# Reading the interface of a FliT minibinder

The target is flagellar protein FliT from Bacillales: MSLTAKQIAGNWVNDQLDLYNFAVQLGDAEWQRQILDRLQDRERLIRLEAEHLARLQLWQRFDEINRKILHIYDELRMNASAEVQQKLREKAWELKMERTLIGKKIQVSSSPLGEMRGISF

The starting binder has 76 residues: SEEEVREAVRRVAEREVRYYRENPGLLTEEEAEEMALAVAFREAKRLGASPNIAARLAREALREVGREGFKRRRSQ

Here is the predicted structure of the unmutated complex.
């Protein structure tokens, strides 16, 4: 699911306004002021939101792949056929390779120092 | 259920705060907390929560993530 730059900006502003309305309901004047300050800085913050959405999509795919790998290992335990087990291992290998590529993309997008250690799990 | 949404929202908030903590210089701590709040709020709405419930769950999650005691109370 991909969003245009215009949709990202609109969603961001709508979210800030929803949060502002909730801060009014709470009577939290300091939070209200913080949200208004954010709206004054919207150009920079919307750009950061777009970068975040890209990273969120990578994390979501990473999590999905982990779930699929765990499911394959469960199937391996239940299946005695060598042919089925070989196909399952081939699929797990493909998913592990995709997970590695996604992990590198997450790390590159997040590491201005180049030495950041992501926890690979 | 609201409990499932709360758990998902907490997980997303923790991941966001950890990301910016591990990547200093991208945002100040205050900016990172506000970004994590916005992300958590959007995730709650994506999972079907009304705006008011989503705002409550997101703020709740950020309060828990911002406290060191939260880490000591997690089940391993």
């Amino acid at each position: 699911m991909s969003l245009t730059a215009k949709q990202i900006a609109g969603n961001w502003v709508n979210d800030q306004l929803d949060l502002y309305n909730f801060a009014v309901q709470l009577g939290d004047a300091e939070w209200q002021r913080q949200i208004l300050d954010r709206l004054q800085d919207r150009e920079r913050l919307i750009r950061l939101e777009a970068e975040h959405l890209a990273r969120l999509q990578l994390w979501q795919r990473f999590d999905e792949i982990n779930r699929k790998i765990l499911h394959i290992y469960d199937e391996l335990r239940m299946n005695a056929s060598a042919e089925v087990q070989q196909k399952l291992r081939e699929k797990a290998w493909e998913l592990k390779m995709e997970r590695t590529l996604i992990g590198k993309k997450i790390q590159v997008s997040s590491s201005p120092l180049g030495e950041m250690r992501g926890i690979s799990f | 259920s609201e409990e499932e949404v709360r758990e998902a929202v907490r997980r997303v908030a923790e991941r966001e705060v950890r990301y910016y903590r591990e990547n200093p210089g991208l945002l100040t701590e205050e900016e990172a907390e506000e970004m994590a709040l916005a992300v958590a709020f959007r995730e709650a709405k994506r999972l079907g929560a009304s705006p008011n419930i989503a705002a409550r769950l997101a703020r709740e999650a950020l309060r828990e993530v911002g406290r060191e005691g939260f880490k000591r109370r997690r089940s391993q």

The site is mostly helical. Binder helix 1 lies against target His52 and Arg55. Binder helix 2 reaches target Leu48 and an acidic patch of Asp15, Asp18 and Glu49, while helix 3 meets target Phe22, Asp28 and Trp31.

All structures and effects on binding here are computed judgments, not measurements. Each mutant is made from the template, the best design so far, and compared with it. Edits always name binder residues.

## The acidic patch and its aromatic neighbors

What does Val39→Asn/Arg42→Pro/Asn52→Ile do to the starting design?

Prediction: It is computed to be strongly unfavorable. In the template, Arg42 forms salt bridges with target Asp15 and Glu49, while Val39 and Asn52 only graze the site. Proline removes the charge and probably disrupts helix 2, but the mutant cannot be placed reliably, so its contacts are unknown.

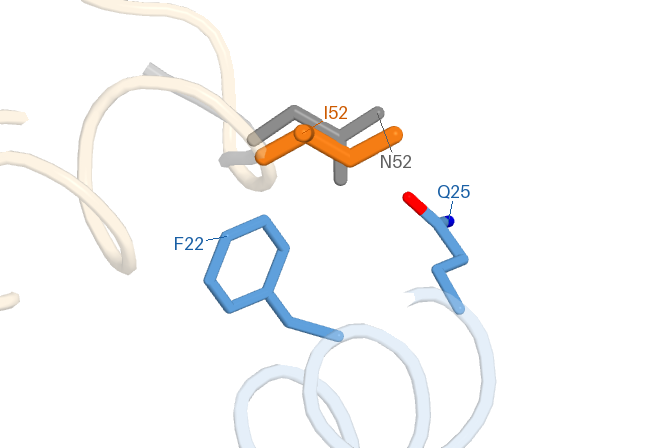
Asn52→Ile is overlaid on the template's pose near target Phe22 and Gln25, with the old side chain gray, the new one orange and target residues blue. Only one of the repeated predictions is pictured each time, with dashes for its possible hydrogen bonds; the description keeps to bonds found in a majority of the models.

How does Phe41→Glu/Ala55→Leu fare?

Prediction: This is a far poorer predicted binder, with no dependable pose. Binder Phe41 rests against target Asp15, Asp18 and Leu19, where the aspartates would likely repel a glutamate. Binder Ala55 touches target Phe22, and leucine may not fit there.

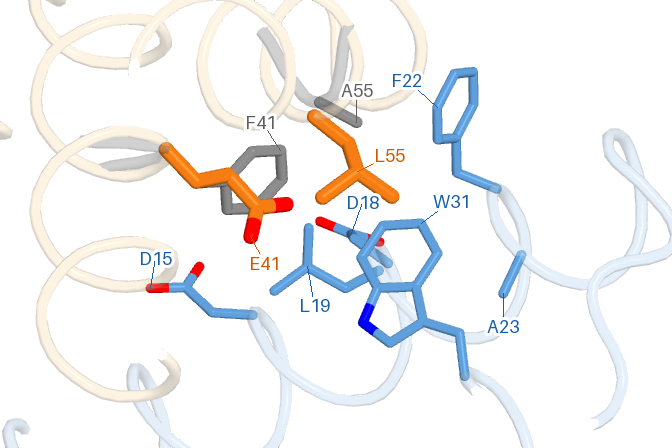
Phe41→Glu/Ala55→Leu is overlaid on the template's pose near target Asp15, Asp18, Leu19 and Phe22.

What follows from Glu16→Leu/Leu27→Trp/Arg59→Trp?

Prediction: Binding is predicted to be much weaker, and the arrangement is uncertain. The new side chains cannot reproduce the hydrogen bond from Glu16 to target His52 or the salt bridge from Arg59 to target Asp28. Tryptophan may also crowd the spot where Leu27 meets target Leu48.

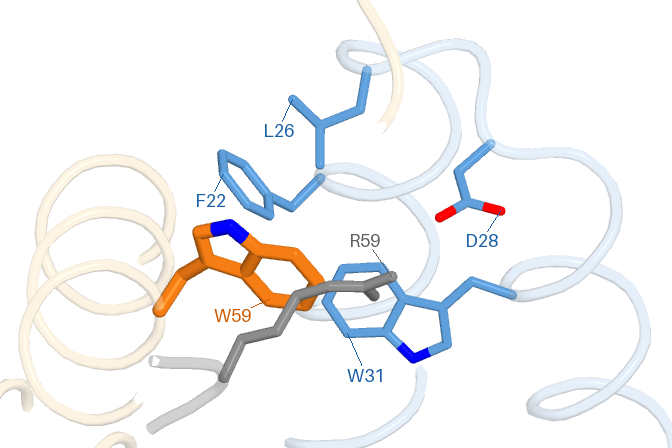
Arg59→Trp appears with target Phe22, Leu26, Asp28 and Trp31.

Does Leu27→Phe/Arg42→Val help or hurt?

Prediction: The pair is predicted to be harmful. Phenylalanine keeps binder position 27, beside target Leu48, hydrophobic, but valine cannot pair with target Asp15 and Glu49 as Arg42 does. The lost charge is a plausible cause, though no reliable complex confirms it.

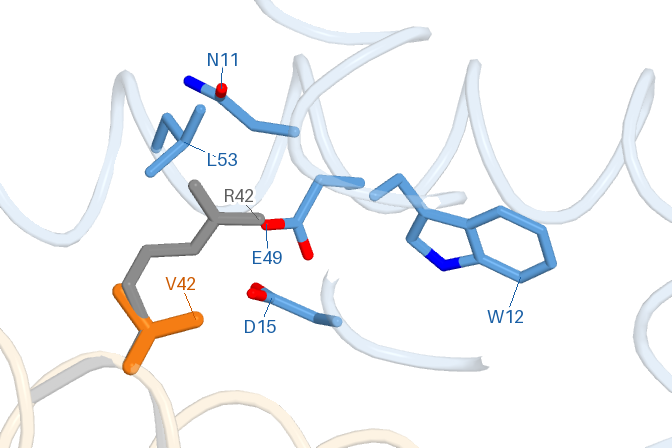
Arg42→Val is superimposed on the template's pose beside target Asp15 and Glu49.

Where does Val39→Asn/Arg59→Phe rank?

Prediction: It is a much poorer predicted binder, and its placement is unresolved. Binder Arg59 both lies against target Trp31 and pairs with target Asp28, and phenylalanine could supply only the packing. Asparagine, a weak helix former, may also unsettle helix 2.

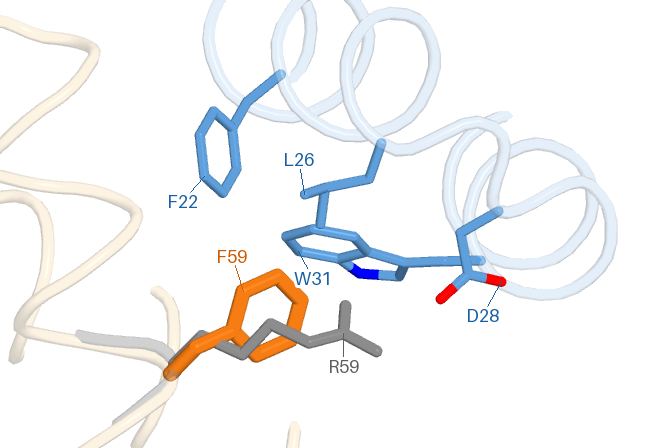
Arg59→Phe is laid onto the template's pose near target Asp28 and Trp31.

## Around target His52 and Arg55

What is the effect of Glu16→Arg/Tyr19→Ala/Lys45→Arg?

Prediction: The set is computed to be highly unfavorable. It reverses the charge facing target His52, removes the ring lying on target Arg55, and reshapes the side chain that pairs with target Asp15 and Asp18. No trustworthy pose emerges, and the effects cannot be separated.

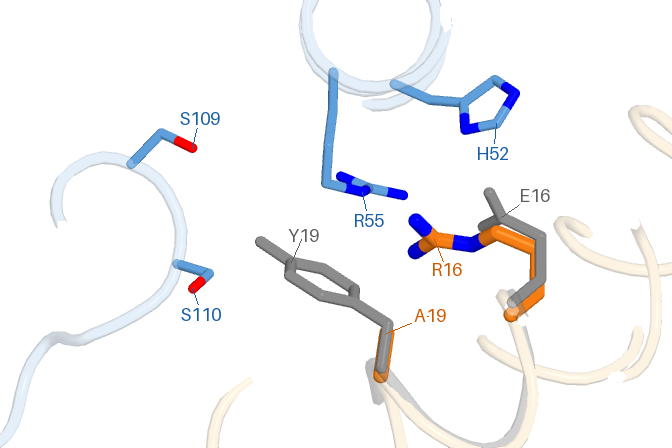
Glu16→Arg/Tyr19→Ala is set on the template's pose near target His52 and Arg55.

How does Tyr19→Pro/Asn52→Val compare?

Prediction: The mutant is predicted to bind far more weakly, with no clear docking position. Proline takes away the ring that contacts target Arg55 and, lacking a backbone amide hydrogen, may distort helix 1. Binder Asn52 only brushes target Phe22 and Gln25, so its share is unclear.

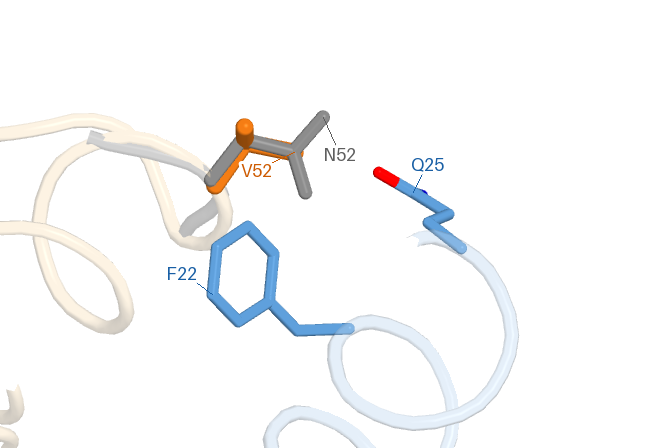
Asn52→Val is overlaid on the template's pose beside target Phe22 and Gln25.

## Along binder helices 2 and 3

What happens with Arg15→Lys/Arg42→Thr/Arg46→Val?

Prediction: These edits are predicted to be very harmful. Binder Arg15 and Arg46 have no consistent target partner, so suspicion falls on losing the Arg42 bridges to target Asp15 and Glu49. The mutant's own contacts cannot be read, and effects on the fold remain possible.

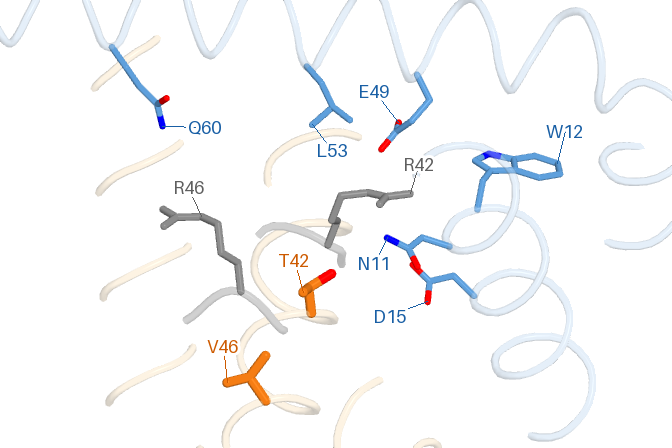
Arg42→Thr/Arg46→Val is shown with target Asp15, Glu49, Leu53 and Gln60.

Is Met35→Leu/Ala55→Arg/Arg59→Lys a gain or a loss?

Prediction: It is computed to be very unfavorable, leaving the pose in doubt. Leucine is a mild replacement for Met35, which contacts target Leu48 and Glu49. Arginine may be too large against target Phe22, and lysine may engage target Asp28 and Trp31 less well than Arg59.

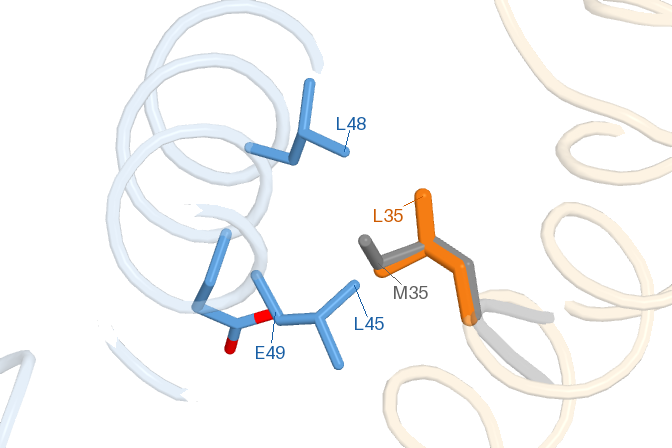
Met35→Leu is placed on the template's pose among target Leu45, Leu48 and Glu49.

What comes of Glu31→Asn/Leu37→Val/Glu43→Tyr?

Prediction: Much weaker binding is predicted, without a credible complex. Binder Glu31 sits near the like charge of target Asp41 but pairs with target Arg44, so neutralizing it may cost more than it relieves. Valine shortens the side chain reaching target Trp31, while binder Glu43 has no lasting contact to lose.

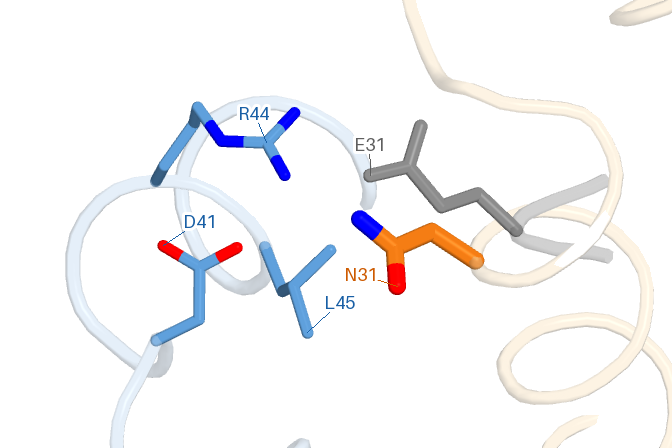
Glu31→Asn appears beside target Asp41, Arg44 and Leu45.

How does the design respond to Tyr19→Arg/Phe41→Tyr?

Prediction: It becomes a poorer predicted binder, of uncertain geometry. Arginine puts a positive charge where Tyr19 meets target Arg55, which may repel it. Tyrosine adds a hydroxyl to the ring against target Asp15, Asp18 and Leu19, and burying that group could be costly.

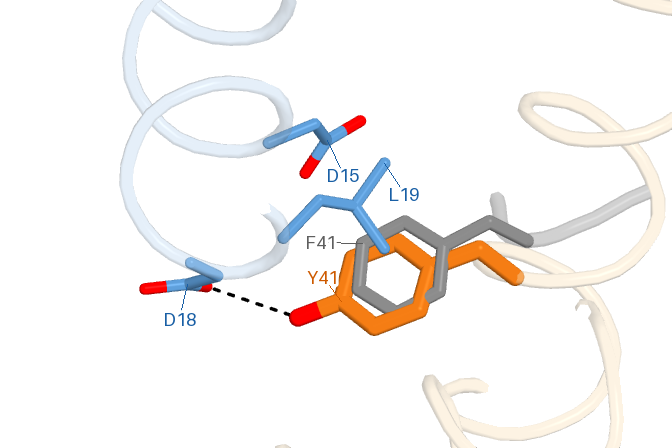
Phe41→Tyr is shown with target Asp15, Asp18 and Leu19.

What about Glu16→Tyr/Phe41→Arg?

Prediction: The pair is predicted to be severely harmful. Arginine might seem suited to target Asp15 and Asp18, but it probably cannot replace the packing of Phe41 against them and target Leu19. The glutamate bonded to target His52 also goes, and no settled pose shows which matters more.

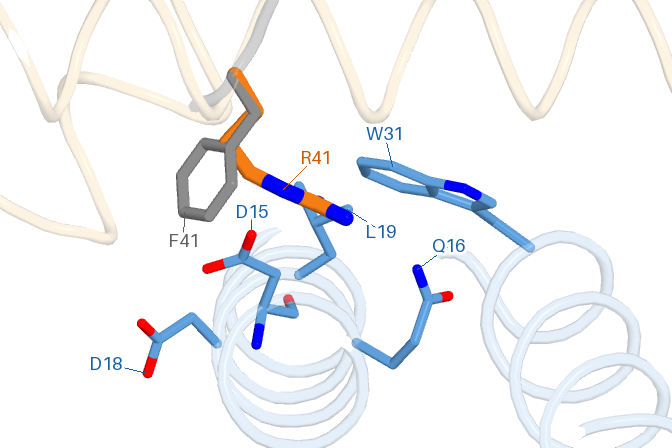
Phe41→Arg is laid onto the template's pose near target Asp15, Asp18 and Leu19.

Which way does Arg42→Asp/Ala55→Glu move the design?

Prediction: It is predicted to bind much more weakly. Aspartate would face target Asp15 and Glu49, likely turning attraction into repulsion, and glutamate brings bulk and charge to the contact with target Phe22. Both readings rest on the template, since the mutant's placement is unreliable.

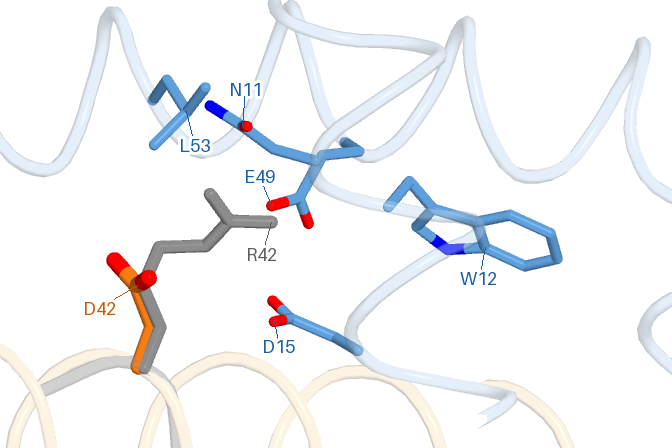
Arg42→Asp is superimposed on the template's pose near target Asp15 and Glu49.

What does Ala38→Leu/Val39→Arg/Arg42→Lys do?

Prediction: The set is predicted to be helpful, and this mutant becomes the template. Ala38 hardly reaches target Gln16, whereas Leu38 rests on target Asp15. Arg39 turns a glancing contact with target His52 into packing and pairs with target Glu49. Lys42 keeps only the bridge to target Asp15. Both acids thus retain partners while packing grows, which may explain the gain.

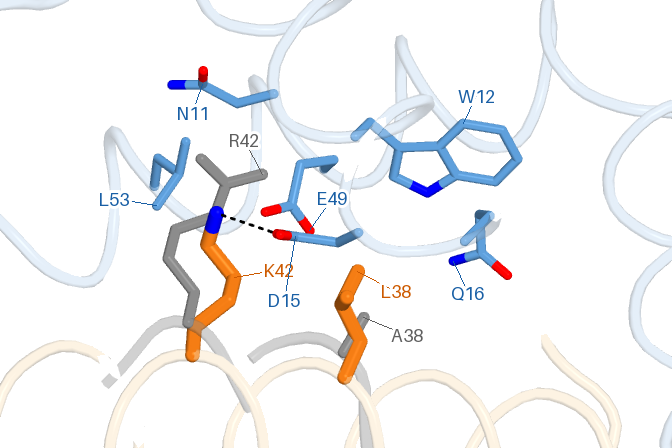
Ala38→Leu/Arg42→Lys appears with target Trp12, Asp15, Gln16 and Glu49.

On this template, how does Met35→Trp/Arg39→Ser/Phe41→Ile fare?

Prediction: It is a far poorer predicted binder and cannot be positioned with confidence. Serine cannot keep the Arg39 bridge to target Glu49 and offers little to target His52. Isoleucine lacks the flat face that Phe41 presents to target Asp15, Asp18 and Leu19, and tryptophan may be too bulky near target Leu48.

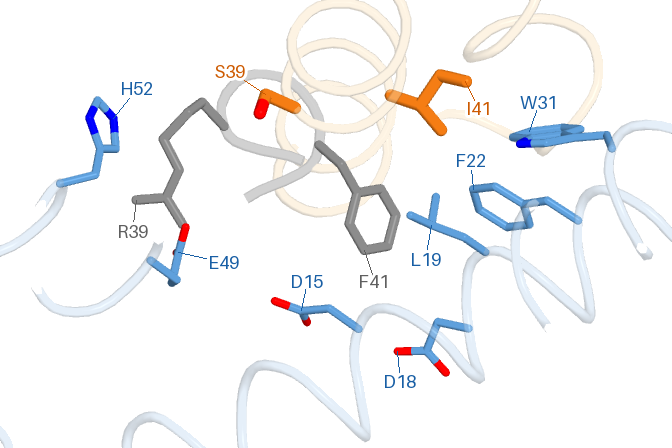
Arg39→Ser/Phe41→Ile is shown with target Asp15, Asp18, Leu19, Glu49 and His52.

What is the result of Glu30→Asp/Phe41→Tyr/Asn52→Thr?

Prediction: The combination is computed to be unfavorable. Tyr41 keeps the ring's packing and adds a hydrogen bond to target Asp18, and binder Arg39 gains contact with target Leu53. However, Thr52 stays on target Phe22 without the hydrogen bond that Asn52 makes to target Gln25 in this template, and Asp30 loses a faint touch on target Gln34. A new hydrogen bond does not guarantee a better design.

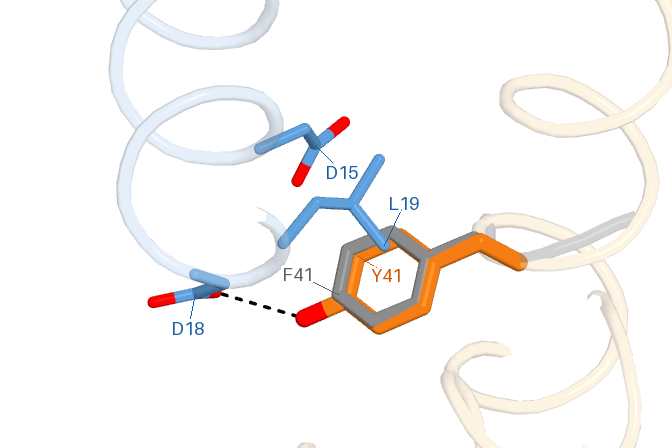
Phe41→Tyr appears against target Asp15, Asp18 and Leu19.

## Around target Leu45 and Leu48

Does Leu27→Val/Glu34→Leu help or hurt?

Prediction: This mutant is predicted to bind more tightly and takes over as the template. Leu34 gives up the Glu34 salt bridge to target Arg38 but still lies against that residue and also reaches target Leu45. Val27 draws back from target Leu48. Elsewhere, binder Tyr20 gains hydrogen bonds to target His52 and Arg55, while binder Leu37 and Leu38 lose their packing. The hydrophobic contact at position 34 may contribute, but it is not tested alone.

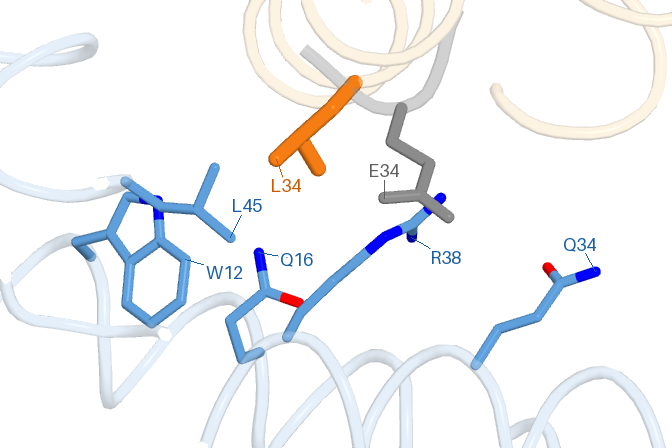
Glu34→Leu is shown with target Trp12, Arg38 and Leu45.

How does Val27→Ile/Arg59→Pro compare?

Prediction: The edits are predicted to be harmful. Ile27, like valine, only skims target Leu48. Pro59 still touches target Trp31 but loses the salt bridge to target Asp28 and may strain helix 3. Binder Tyr20 also lets go of target His52 and Arg55, where binder Tyr19 now packs instead.

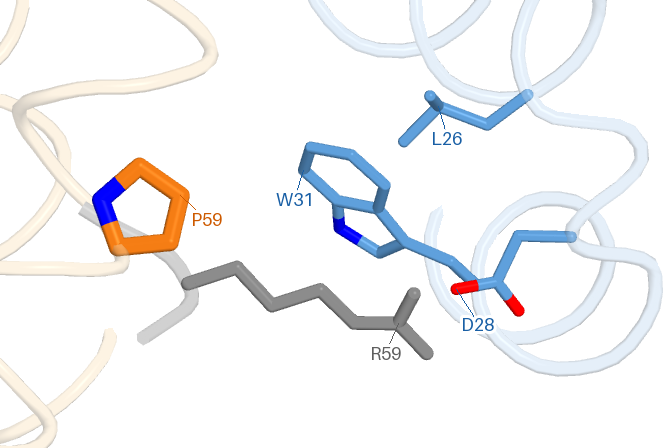
Arg59→Pro appears near target Leu26, Asp28 and Trp31.

What follows from Tyr19→Ala/Met35→Leu/Arg39→Ile?

Prediction: It is a better predicted binder and becomes the template. Leu35 keeps the methionine's contacts with target Leu48 and His52 and adds target Glu49. Ile39 stays on target His52 and reaches target Leu56, while binder Lys42 takes over the Arg39 bridge to target Glu49. Ala19 sheds only marginal contacts. Nearby, binder Tyr20 loses its hold, but binder Leu26 meets target Arg55 and binder Asn23 hydrogen-bonds to the backbone of target Ser110. Tyr19→Ala and Met35→Leu each appear in a much poorer mutant above, so companion edits or the template probably matter.

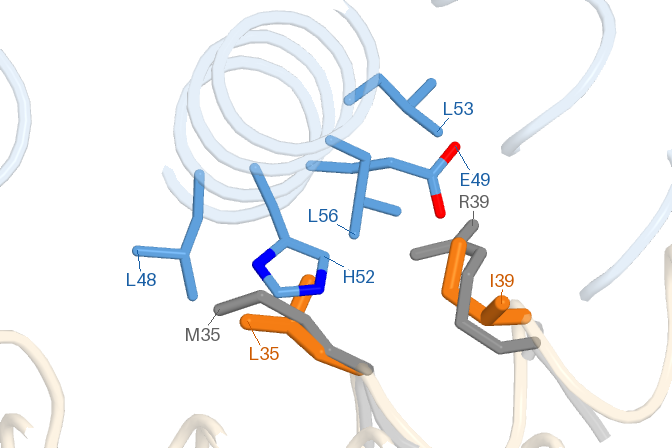
Met35→Leu/Arg39→Ile is shown with target Leu48, Glu49, His52 and Leu56.

## The whole interface

This last template is the best design overall, and a far better predicted binder than the start. It carries Tyr19→Ala/Leu27→Val/Glu34→Leu/Met35→Leu/Ala38→Leu/Val39→Ile/Arg42→Lys.

Its sequence is: SEEEVREAVRRVAEREVRAYRENPGLVTEEEAELLALLIAFKEAKRLGASPNIAARLAREALREVGREGFKRRRSQ

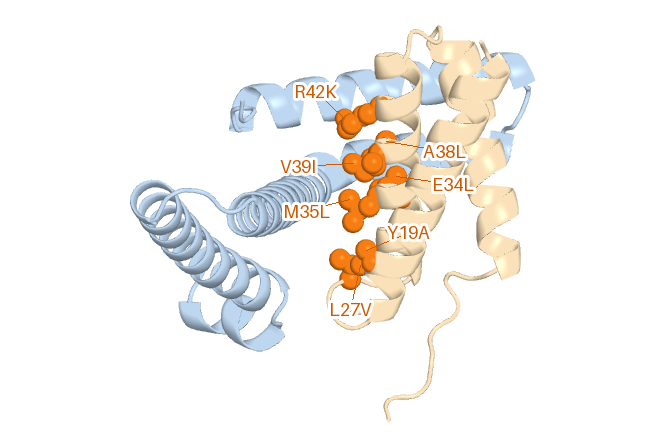
The final complex shows the target in pale blue and the binder in pale orange, with side chains that differ from the start as orange spheres.

Because every mutant combines edits, the preferences at single positions are inferences. At the target's acidic patch, the predictions favor positive side chains at binder positions 42 and 45, with phenylalanine at 41. Along the target helix from Leu45 to Leu56, they favor aliphatic packing from binder Leu34, Leu35 and Ile39, flanked by binder Glu16 bonding to target His52 and binder Glu31 pairing with target Arg44. On binder helix 3, they favor a small Ala55 against target Phe22, Asn52 bonding to target Gln25, and Arg59 spanning target Asp28 and Trp31.

The predictions disfavor proline in the binder's helices, acidic residues facing the acidic patch, a neutral residue at binder position 42, larger side chains at 55, small polar ones at 39, and every replacement tried for binder Phe41 or Arg59.